The binder covers a surface of a DUF3795 domain-containing protein from Methanomicrobiales that is made mostly of loops. One stretch, partly helical, mixes acidic and nonpolar side chains, while a second offers a phenylalanine ring and exposed backbone groups.

Target sequence: MCMEEQMYDDNKVTRSEDIRACCGFHCSQCPAYIGNIKSEEDRNRVSETWHKIYGLEIPAEAIRCDGCLKPDSENPFRIGGDCGMRNCVQDRKIAHCGECNEFPCDRIEQHMASVESVAPGCRDTLTPDEFKDFIEPYLCREFMKMT

Starting minibinder, 77 residues: NPPPLPAEELFELIKKIIEEYRKKGGSYLEIMDAVREELRKRGYLYTNARIQRAYELQAAAEKLPEKAELILKKFNQ

Computed backbone of the complex, before any changes:
């Protein structure tokens, strides 16, 4: 019997704050995570803001991510295609890159640095809510180091 | 079952199906279902994530046609 269902029952789910991706991203705080999408307006906000901050060209109707933890047998939607960090984490049977003996390897280091490099400039140009929603969930180095 | 399509052929096939069903006024989820069904009819089983990636990259290529070759490389990865 699958123990993962017991870990996600209603009595243990602390809404959007408990889900971490294989790469350490805070999925429960990510505005594209399906649990955080309540309307087309939410999708529009993500599409427009990701374009502004990261130059992404993902149309609003495709803004849906079921998360890295959903098993492949459920055929989940994931933004960005095949993910080397997820594949590696699954092959090693660990929860995320922070649990790897090689942390931080070149792959996860480049991943973490890509957000860290834009974050300082964004403090001056984003509202506090935009920074909280579109930068902070992707700043994951300190989380993964505590593993 | 036929062998997996080369990524370039898969991308172009998905693009054609998306364009056809978009002309019919299909929603995003209806288009995703149509892509899966058309591929299944040809003997191919591809994930929602793979098809979603093709949709994302097609939309990017429509806005940035000068980068179409780079966009195809992203689908191959």
């Amino acid at each position: 019997m699958c123990m993962e269902e017991q870990m996600y029952d209603d009595n243990k789910v602390t809404r959007s704050e408990d889900i971490r991706a294989c790469c350490g991203f805070h999925c429960s705080q990510c505005p594209a995570y399906i649990g955080n999408i309540k309307s087309e307006e939410d999708r529009n906000r993500v599409s427009e803001t990701w374009h502004k901050i990261y130059g992404l060209e993902i149309p609003a109707e495709a803004i849906r991510c079921d998360g890295c933890l959903k098993p492949d047998s459920e055929n989940p939607f994931r933004i960005g295609g095949d993910c080397g960090m997820r594949n590696c984490v699954q092959d090693r049977k660990i929860a995320h890159c922070g649990e790897c003996n090689e942390f931080p390897c070149d792959r996860i280091e480049q991943h973490m640095a890509s957000v860290e490099s834009v974050a300082p400039g964004c403090r001056d140009t984003l509202t506090p809510d935009e920074f909280k929603d579109f930068i902070e969930p992707y700043l994951c180095r300190e989380f993964m180091k505590m593993t | 079952n036929p062998p997996p399509l080369p990524a370039e052929e898969l991308f172009e096939l998905i693009k054609k199906i998306i364009e056809e069903y978009r002309k019919k006024g299909g929603s995003y989820l209806e288009i995703m279902d149509a892509v899966r069904e058309e591929l299944r009819k040809r003997g191919y089983l591809y994930t929602n994530a793979r098809i979603q990636r093709a949709y994302e990259l097609q939309a990017a290529a429509e806005k940035l046609p000068e980068k179409a070759e780079l966009i195809l490389k992203k689908f191959n990865q």

The starting design meets this surface with its third helix and part of its second. Every structure and binding outcome described here is computed rather than measured.

## Candidate 1: position 64

The first candidate has valine in place of Leu64, a binder loop residue that grazes target Glu57. With this swap, the binder is predicted to bind about as before. Val64 makes no lasting target contact, suggesting that the original touch matters little. The starting design remains the current lead.

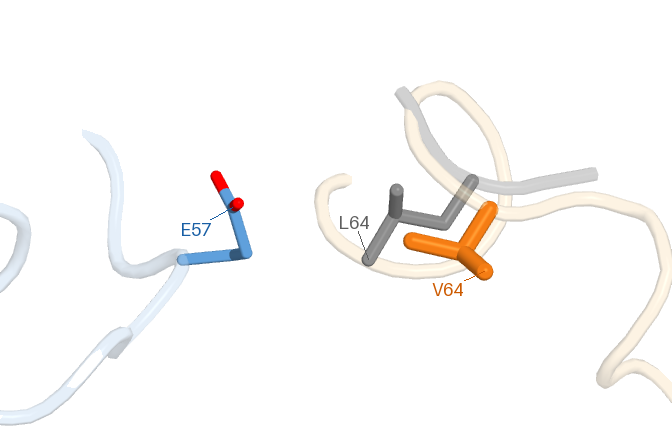
Valine in place of Leu64 near target Glu57, with the old side chain gray, the new one orange and the target blue. In every panel, a dashed line is a polar contact in that particular model; a bond that most other predictions lack is treated as absent in the text.

## Candidate 2: positions 48 and 61

Helix 3 receives alanine in place of Asn48 and glycine in place of Ala61. Asn48 hydrogen-bonds to target Asn75 and rests against it and Phe77, whereas Ala61 has no regular target partner. Together, the swaps give a predicted affinity that is severely compromised. The binder cannot be placed reliably, and both are dropped. Lost hydrogen bonding or a helix loosened by glycine could be responsible.

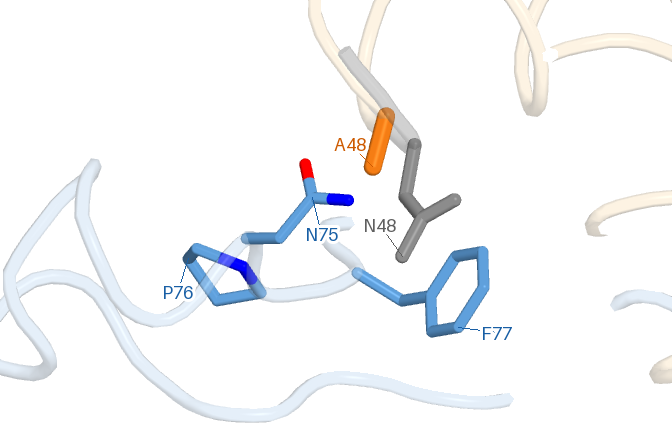
Alanine in place of Asn48, with target Asn75, Pro76 and Phe77.

## Candidate 3: position 60

Tyrosine in place of Ala60 enlarges a helix 3 residue that just reaches target Glu57. The substitution is roughly neutral for predicted affinity. The ring lies against Glu57, apparently to little benefit, and is not kept.

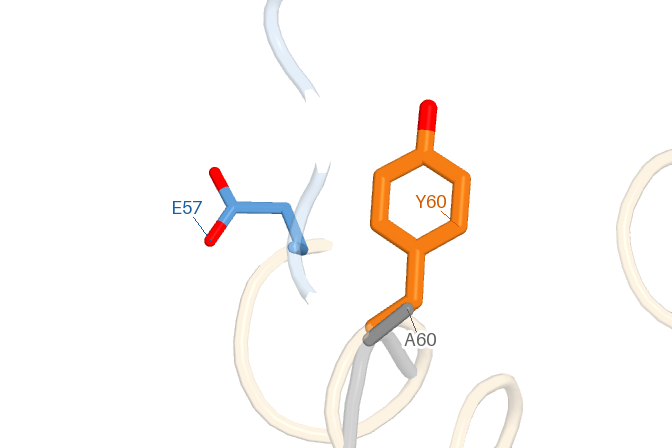
Tyrosine in place of Ala60, beside target Glu57.

## Candidate 4: position 56

This candidate puts isoleucine in place of Glu56, a helix 3 residue that touches target Ile79 and hydrogen-bonds to the Gly80 backbone. The result is a stronger predicted hit than the current lead, which it replaces.

Ile56 nestles against target Ile58, Ala62 and Ile79. Binder Gln52 also gains contact with Ile79, while binder Arg53 leaves target Gly80. Covering this nonpolar patch with a hydrocarbon side chain probably outweighs the lost hydrogen bond.

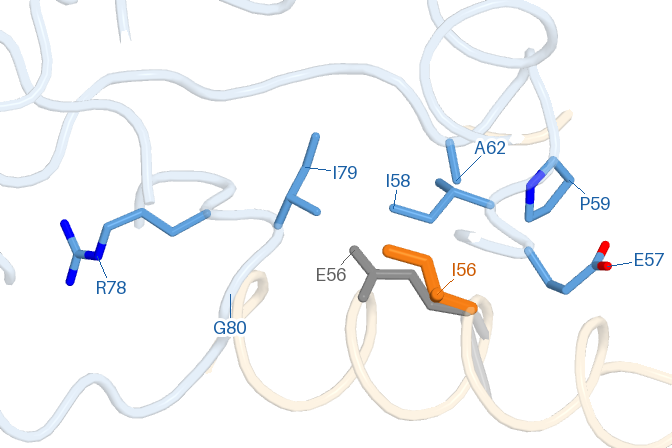
Isoleucine in place of Glu56, among target residues including Ile58, Ala62, Ile79 and Gly80.

## Candidate 5: position 32

Helix 2 takes phenylalanine in place of Met32, which leans on target Phe77. Once the swap is made, the binder is expected to bind more loosely. Phe32 touches both Phe77 and target Ala62, but binder Tyr28 loses Ala62 and picks up target Glu40. The rigid ring may crowd a space that flexible methionine fits, and Met32 stays.

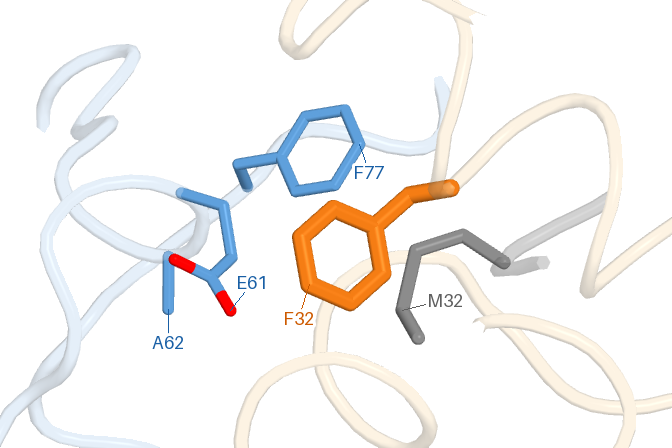
Phenylalanine in place of Met32, with target Glu61, Ala62 and Phe77.

## Candidate 6: positions 57 and 72

Tyrosine in place of Leu57 in helix 3 accompanies isoleucine in place of Leu72 in helix 4. Neither leucine contacts the target consistently. Introduced together, the swaps improve predicted affinity, and both enter the current lead.

The new residues also lack steady target contacts, yet binder Arg22 gains a salt bridge to target Glu61, and binder Lys63 settles against target Glu57. A shift in how the helices sit is plausible, though neither swap can be credited alone.

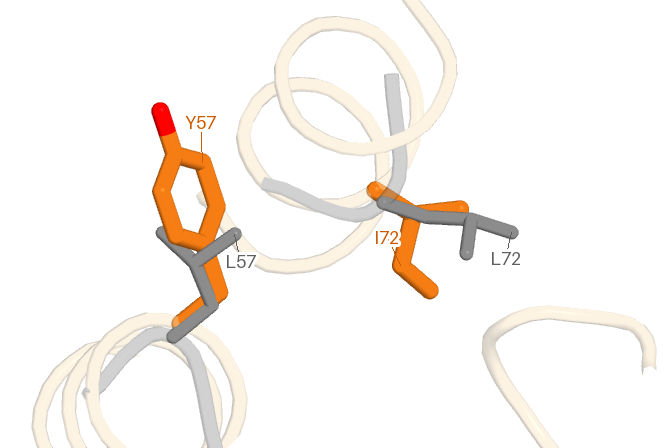
Tyrosine in place of Leu57 and isoleucine in place of Leu72, with no target residue near enough to draw.

## Candidate 7: positions 28 and 48

Here leucine in place of Tyr28 joins alanine in place of Asn48. Tyr28, in helix 2, covers target Glu61 and Ala62, while Asn48 engages target Asn75 and Phe77. The pair reduces predicted affinity and is set aside.

Leu28 makes backbone hydrogen bonds with target Glu40 and Arg43, binder Arg22 switches from Glu61 to Glu40, and binder Leu29 leaves Phe77. Ala48 keeps its backbone bond to Asn75 but has no side-chain bond, and binder Ala49 loses its backbone link to target Pro76. The binder seems to slide into a less favorable position, through either swap or both.

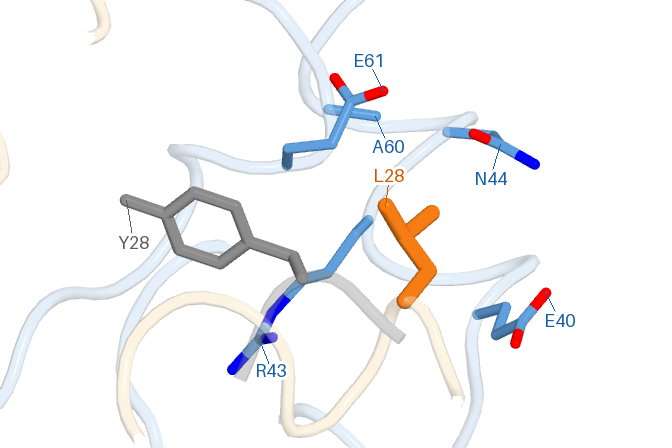
Leucine in place of Tyr28 near target Glu40, Arg43 and Glu61, with the old binder laid onto the new pose.

## Candidate 8: positions 29 and 74

This candidate carries glutamate in place of Leu29, which meets target Phe77 from helix 2, and glutamine in place of Lys74, a helix 4 residue without a stable target contact. It is a weaker predicted hit than the current lead, and neither swap is retained. Glu29 trades Phe77 for a salt bridge with target Arg64, and binder Arg22, Ala49 and Lys63 lose contacts. Position 29 is the likelier cause, but the pair cannot establish that.

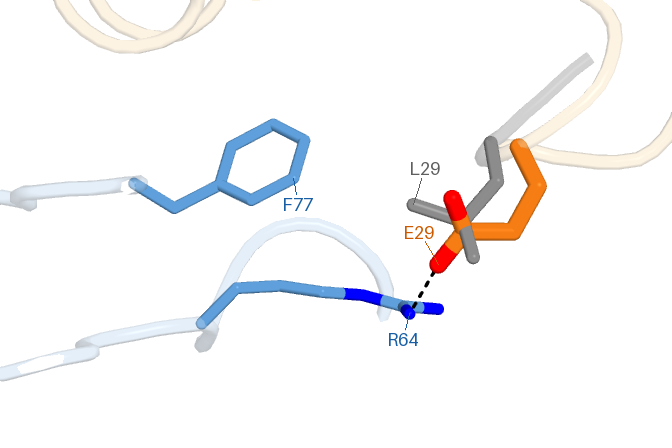
Glutamate in place of Leu29, with target Arg64 and Phe77.

## Candidate 9: position 29

Glutamate in place of Leu29, the neighbor of target Phe77, now appears alone. With it, the binder is modelled as binding more loosely, so leucine stays. The bridge to target Arg64 forms again, and that between binder Arg22 and target Glu61 again breaks. This swap is therefore harmful by itself, probably because the new charge pair cannot repay the lost interactions.

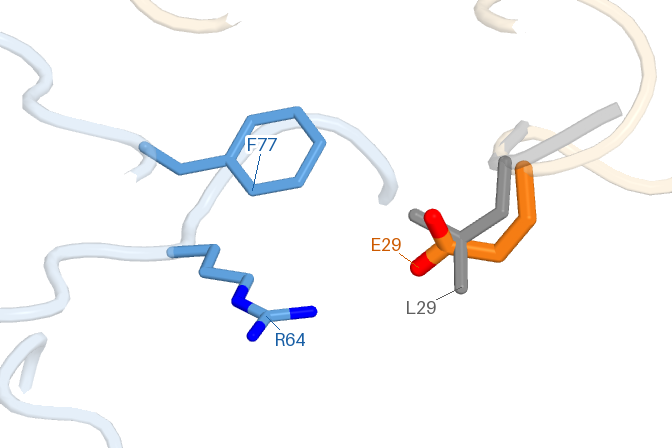
Glutamate in place of Leu29, beside target Arg64 and Phe77.

## Candidate 10: position 22

Helix 1 receives glutamine in place of Arg22, the salt-bridge partner of target Glu61. The swap leaves predicted affinity compromised and is discarded. Shorter and uncharged, Gln22 holds no target contact, which suggests that the bridge contributes.

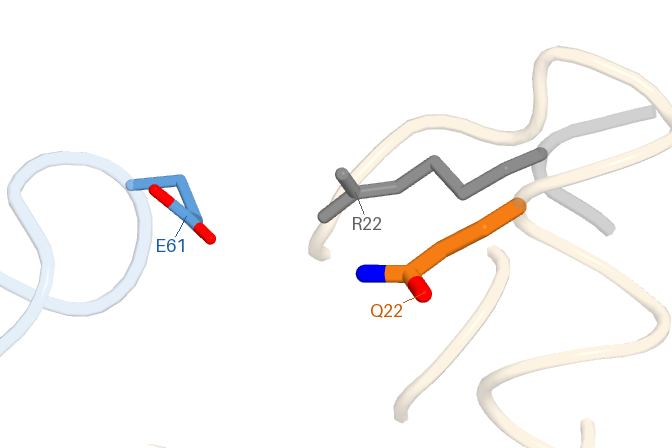
Glutamine in place of Arg22, near target Glu61.

## Candidate 11: positions 29 and 55

Tyrosine in place of Leu29 is combined with valine in place of Tyr55. Leu29 touches target Phe77, while Tyr55, in helix 3, spans target Pro59, Glu61 and Ala62 and hydrogen-bonds to Glu61. The substitutions sharply reduce predicted affinity and are rejected. Tyr29 lies against target Arg64 instead of Phe77, Val55 loses hold of the target, and binder Tyr28 leaves Ala62. Packing is lost on both target stretches, which may explain the size of the drop.

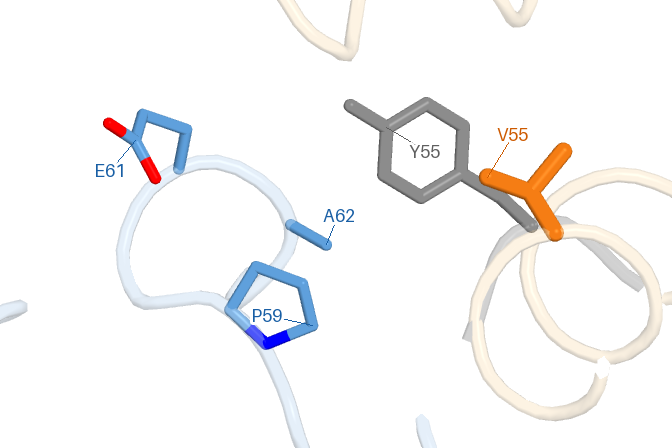
Valine in place of Tyr55, with target Pro59, Glu61 and Ala62.

## Candidate 12: positions 36 and 47

Valine in place of Arg36 in helix 2 comes with isoleucine in place of Thr47 in the following loop. Both original residues only brush target Asn75. This is a far weaker predicted hit than the current lead, which stands. No dependable binding arrangement emerges, and such marginal contacts do not explain why.

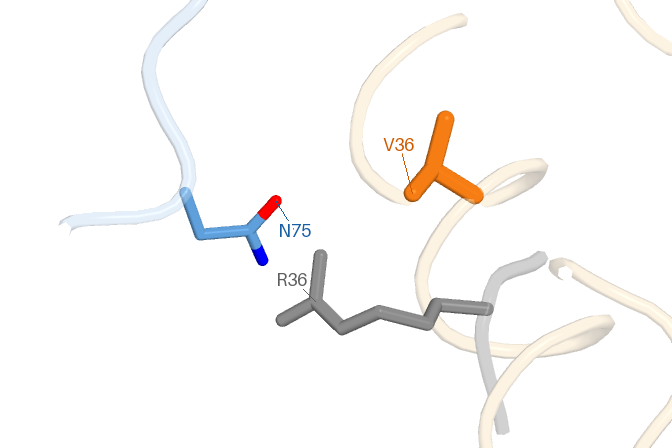
Valine in place of Arg36 near target Asn75, with the variant laid onto the earlier design's pose.

## Candidate 13: position 48

Threonine in place of Asn48 alters the residue that bonds to target Asn75 and rests on Phe77. After this swap, the binder is predicted to hold the target more loosely. Thr48 preserves those contacts, adds a hydrogen bond to Asn75 and touches target Pro76. However, the backbone bond from binder Ala49 to Pro76 and the binder's Arg22 salt bridge disappear. The branched side chain may nudge the helix out of alignment, and asparagine is kept.

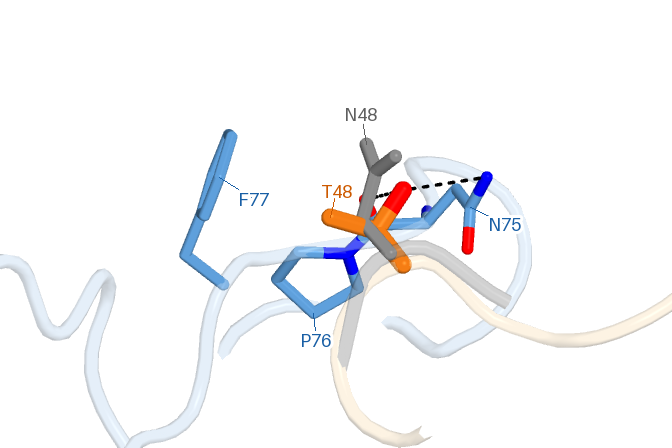
Threonine in place of Asn48, with target Asn75, Pro76 and Phe77.

## Candidate 14: position 56

The next swap is leucine in place of Ile56, which in the current lead sits against target Ile58 and Ala62. It gives a predicted affinity that is greatly compromised, so isoleucine remains. Leu56 reaches only target Ile79, and binder Arg22 and Lys63 lose their salt bridges. Since the side chains are isomers, shape appears to matter here beyond nonpolar character.

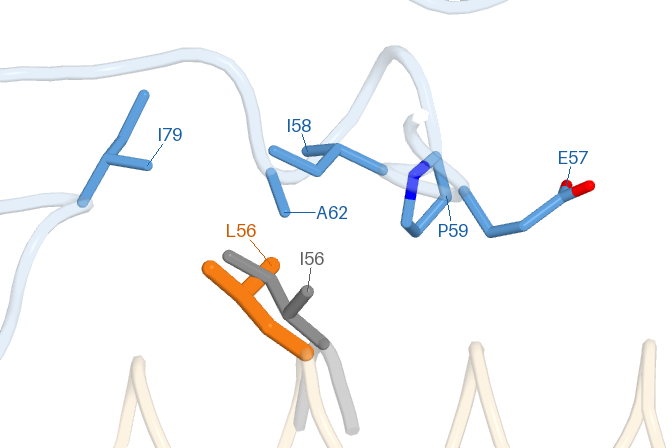
Leucine in place of Ile56, among target residues including Ile58, Ala62 and Ile79.

## Candidate 15: position 54

Serine in place of Ala54 changes a helix 3 residue with no persistent target contact. The substitution lowers predicted affinity and is not carried forward. Ser54 likewise has no target partner, but the bridge from binder Arg22 to target Glu61 is lost. Serine favors helices less than alanine does and may act through the fold.

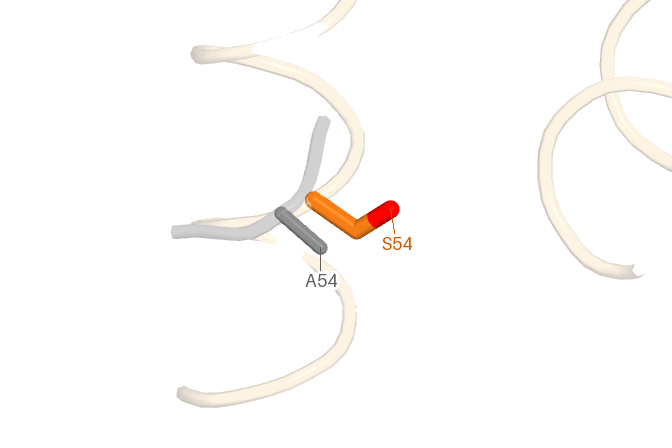
Serine in place of Ala54, with no target residue near enough to draw.

## Candidate 16: position 52

Helix 3 takes leucine in place of Gln52, which hydrogen-bonds to the backbone of target Ala62, Arg64 and Arg78 and touches Phe77 and Ile79. The candidate is a much weaker predicted hit than the current lead and is dropped. Its position on the target is uncertain, probably because leucine lacks the amide that links both target stretches.

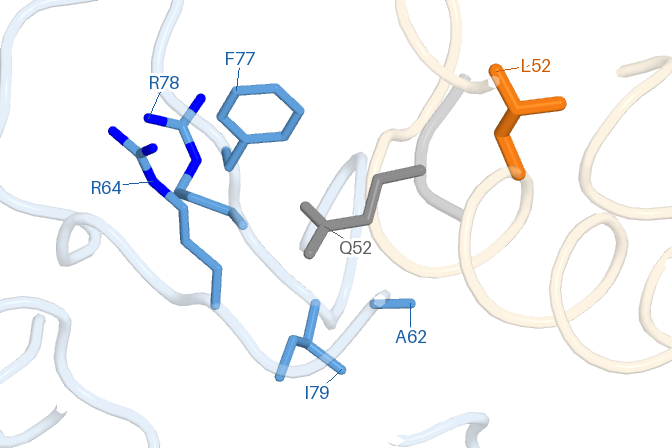
Leucine in place of Gln52 near target Ala62, Arg64 and Arg78, with the variant laid onto the earlier design's pose.

## Candidate 17: position 63

Arginine in place of Lys63 changes a helix 3 residue that both lies along target Glu57 and forms a salt bridge with it. With arginine, the binder is expected to bind less tightly. The bridge survives but the packing does not, suggesting that charge alone is insufficient. Lysine is retained.

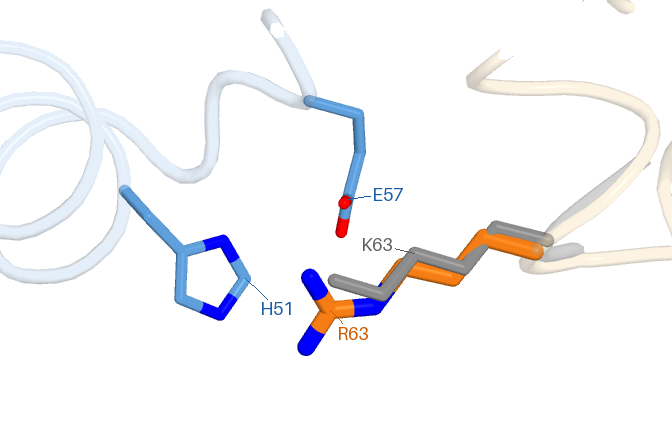
Arginine in place of Lys63, with target His51 and Glu57.

## What the predictions favor

The best design is candidate 6, carrying isoleucine in place of Glu56, tyrosine in place of Leu57 and isoleucine in place of Leu72. It is predicted to bind far better than the starting design.

Final sequence: NPPPLPAEELFELIKKIIEEYRKKGGSYLEIMDAVREELRKRGYLYTNARIQRAYIYQAAAEKLPEKAELIIKKFNQ

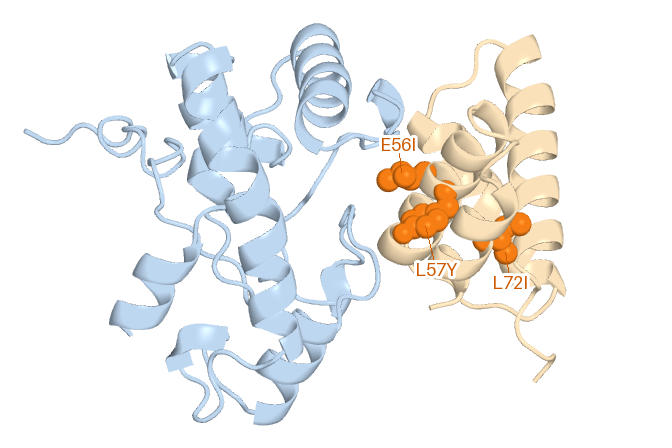
The final complex, with the target pale blue, the binder pale orange and side chains that differ from the start as orange spheres.

The predictions favor a binder whose third helix offers amides to the target backbone, through Asn48 and Gln52, and well-fitted packing through Tyr55 and Ile56. Around these, binder Tyr28 covers target Glu61 and Ala62, and the aliphatic Leu29 and Met32 meet target Phe77. Positive side chains, Arg22 and Lys63, pair with target Glu61 and Glu57 respectively. Binder Tyr57 and Ile72 are favored as a pair, apparently indirectly.

The changes to avoid are replacing either amide, placing glutamate at binder position 29 or 56, adding a phenyl ring at 32, removing the charge at 22 and putting serine at 54. Even close substitutes, leucine at 56 and arginine at 63, are predicted to weaken binding, so each side chain needs the appropriate shape as well as the appropriate chemistry.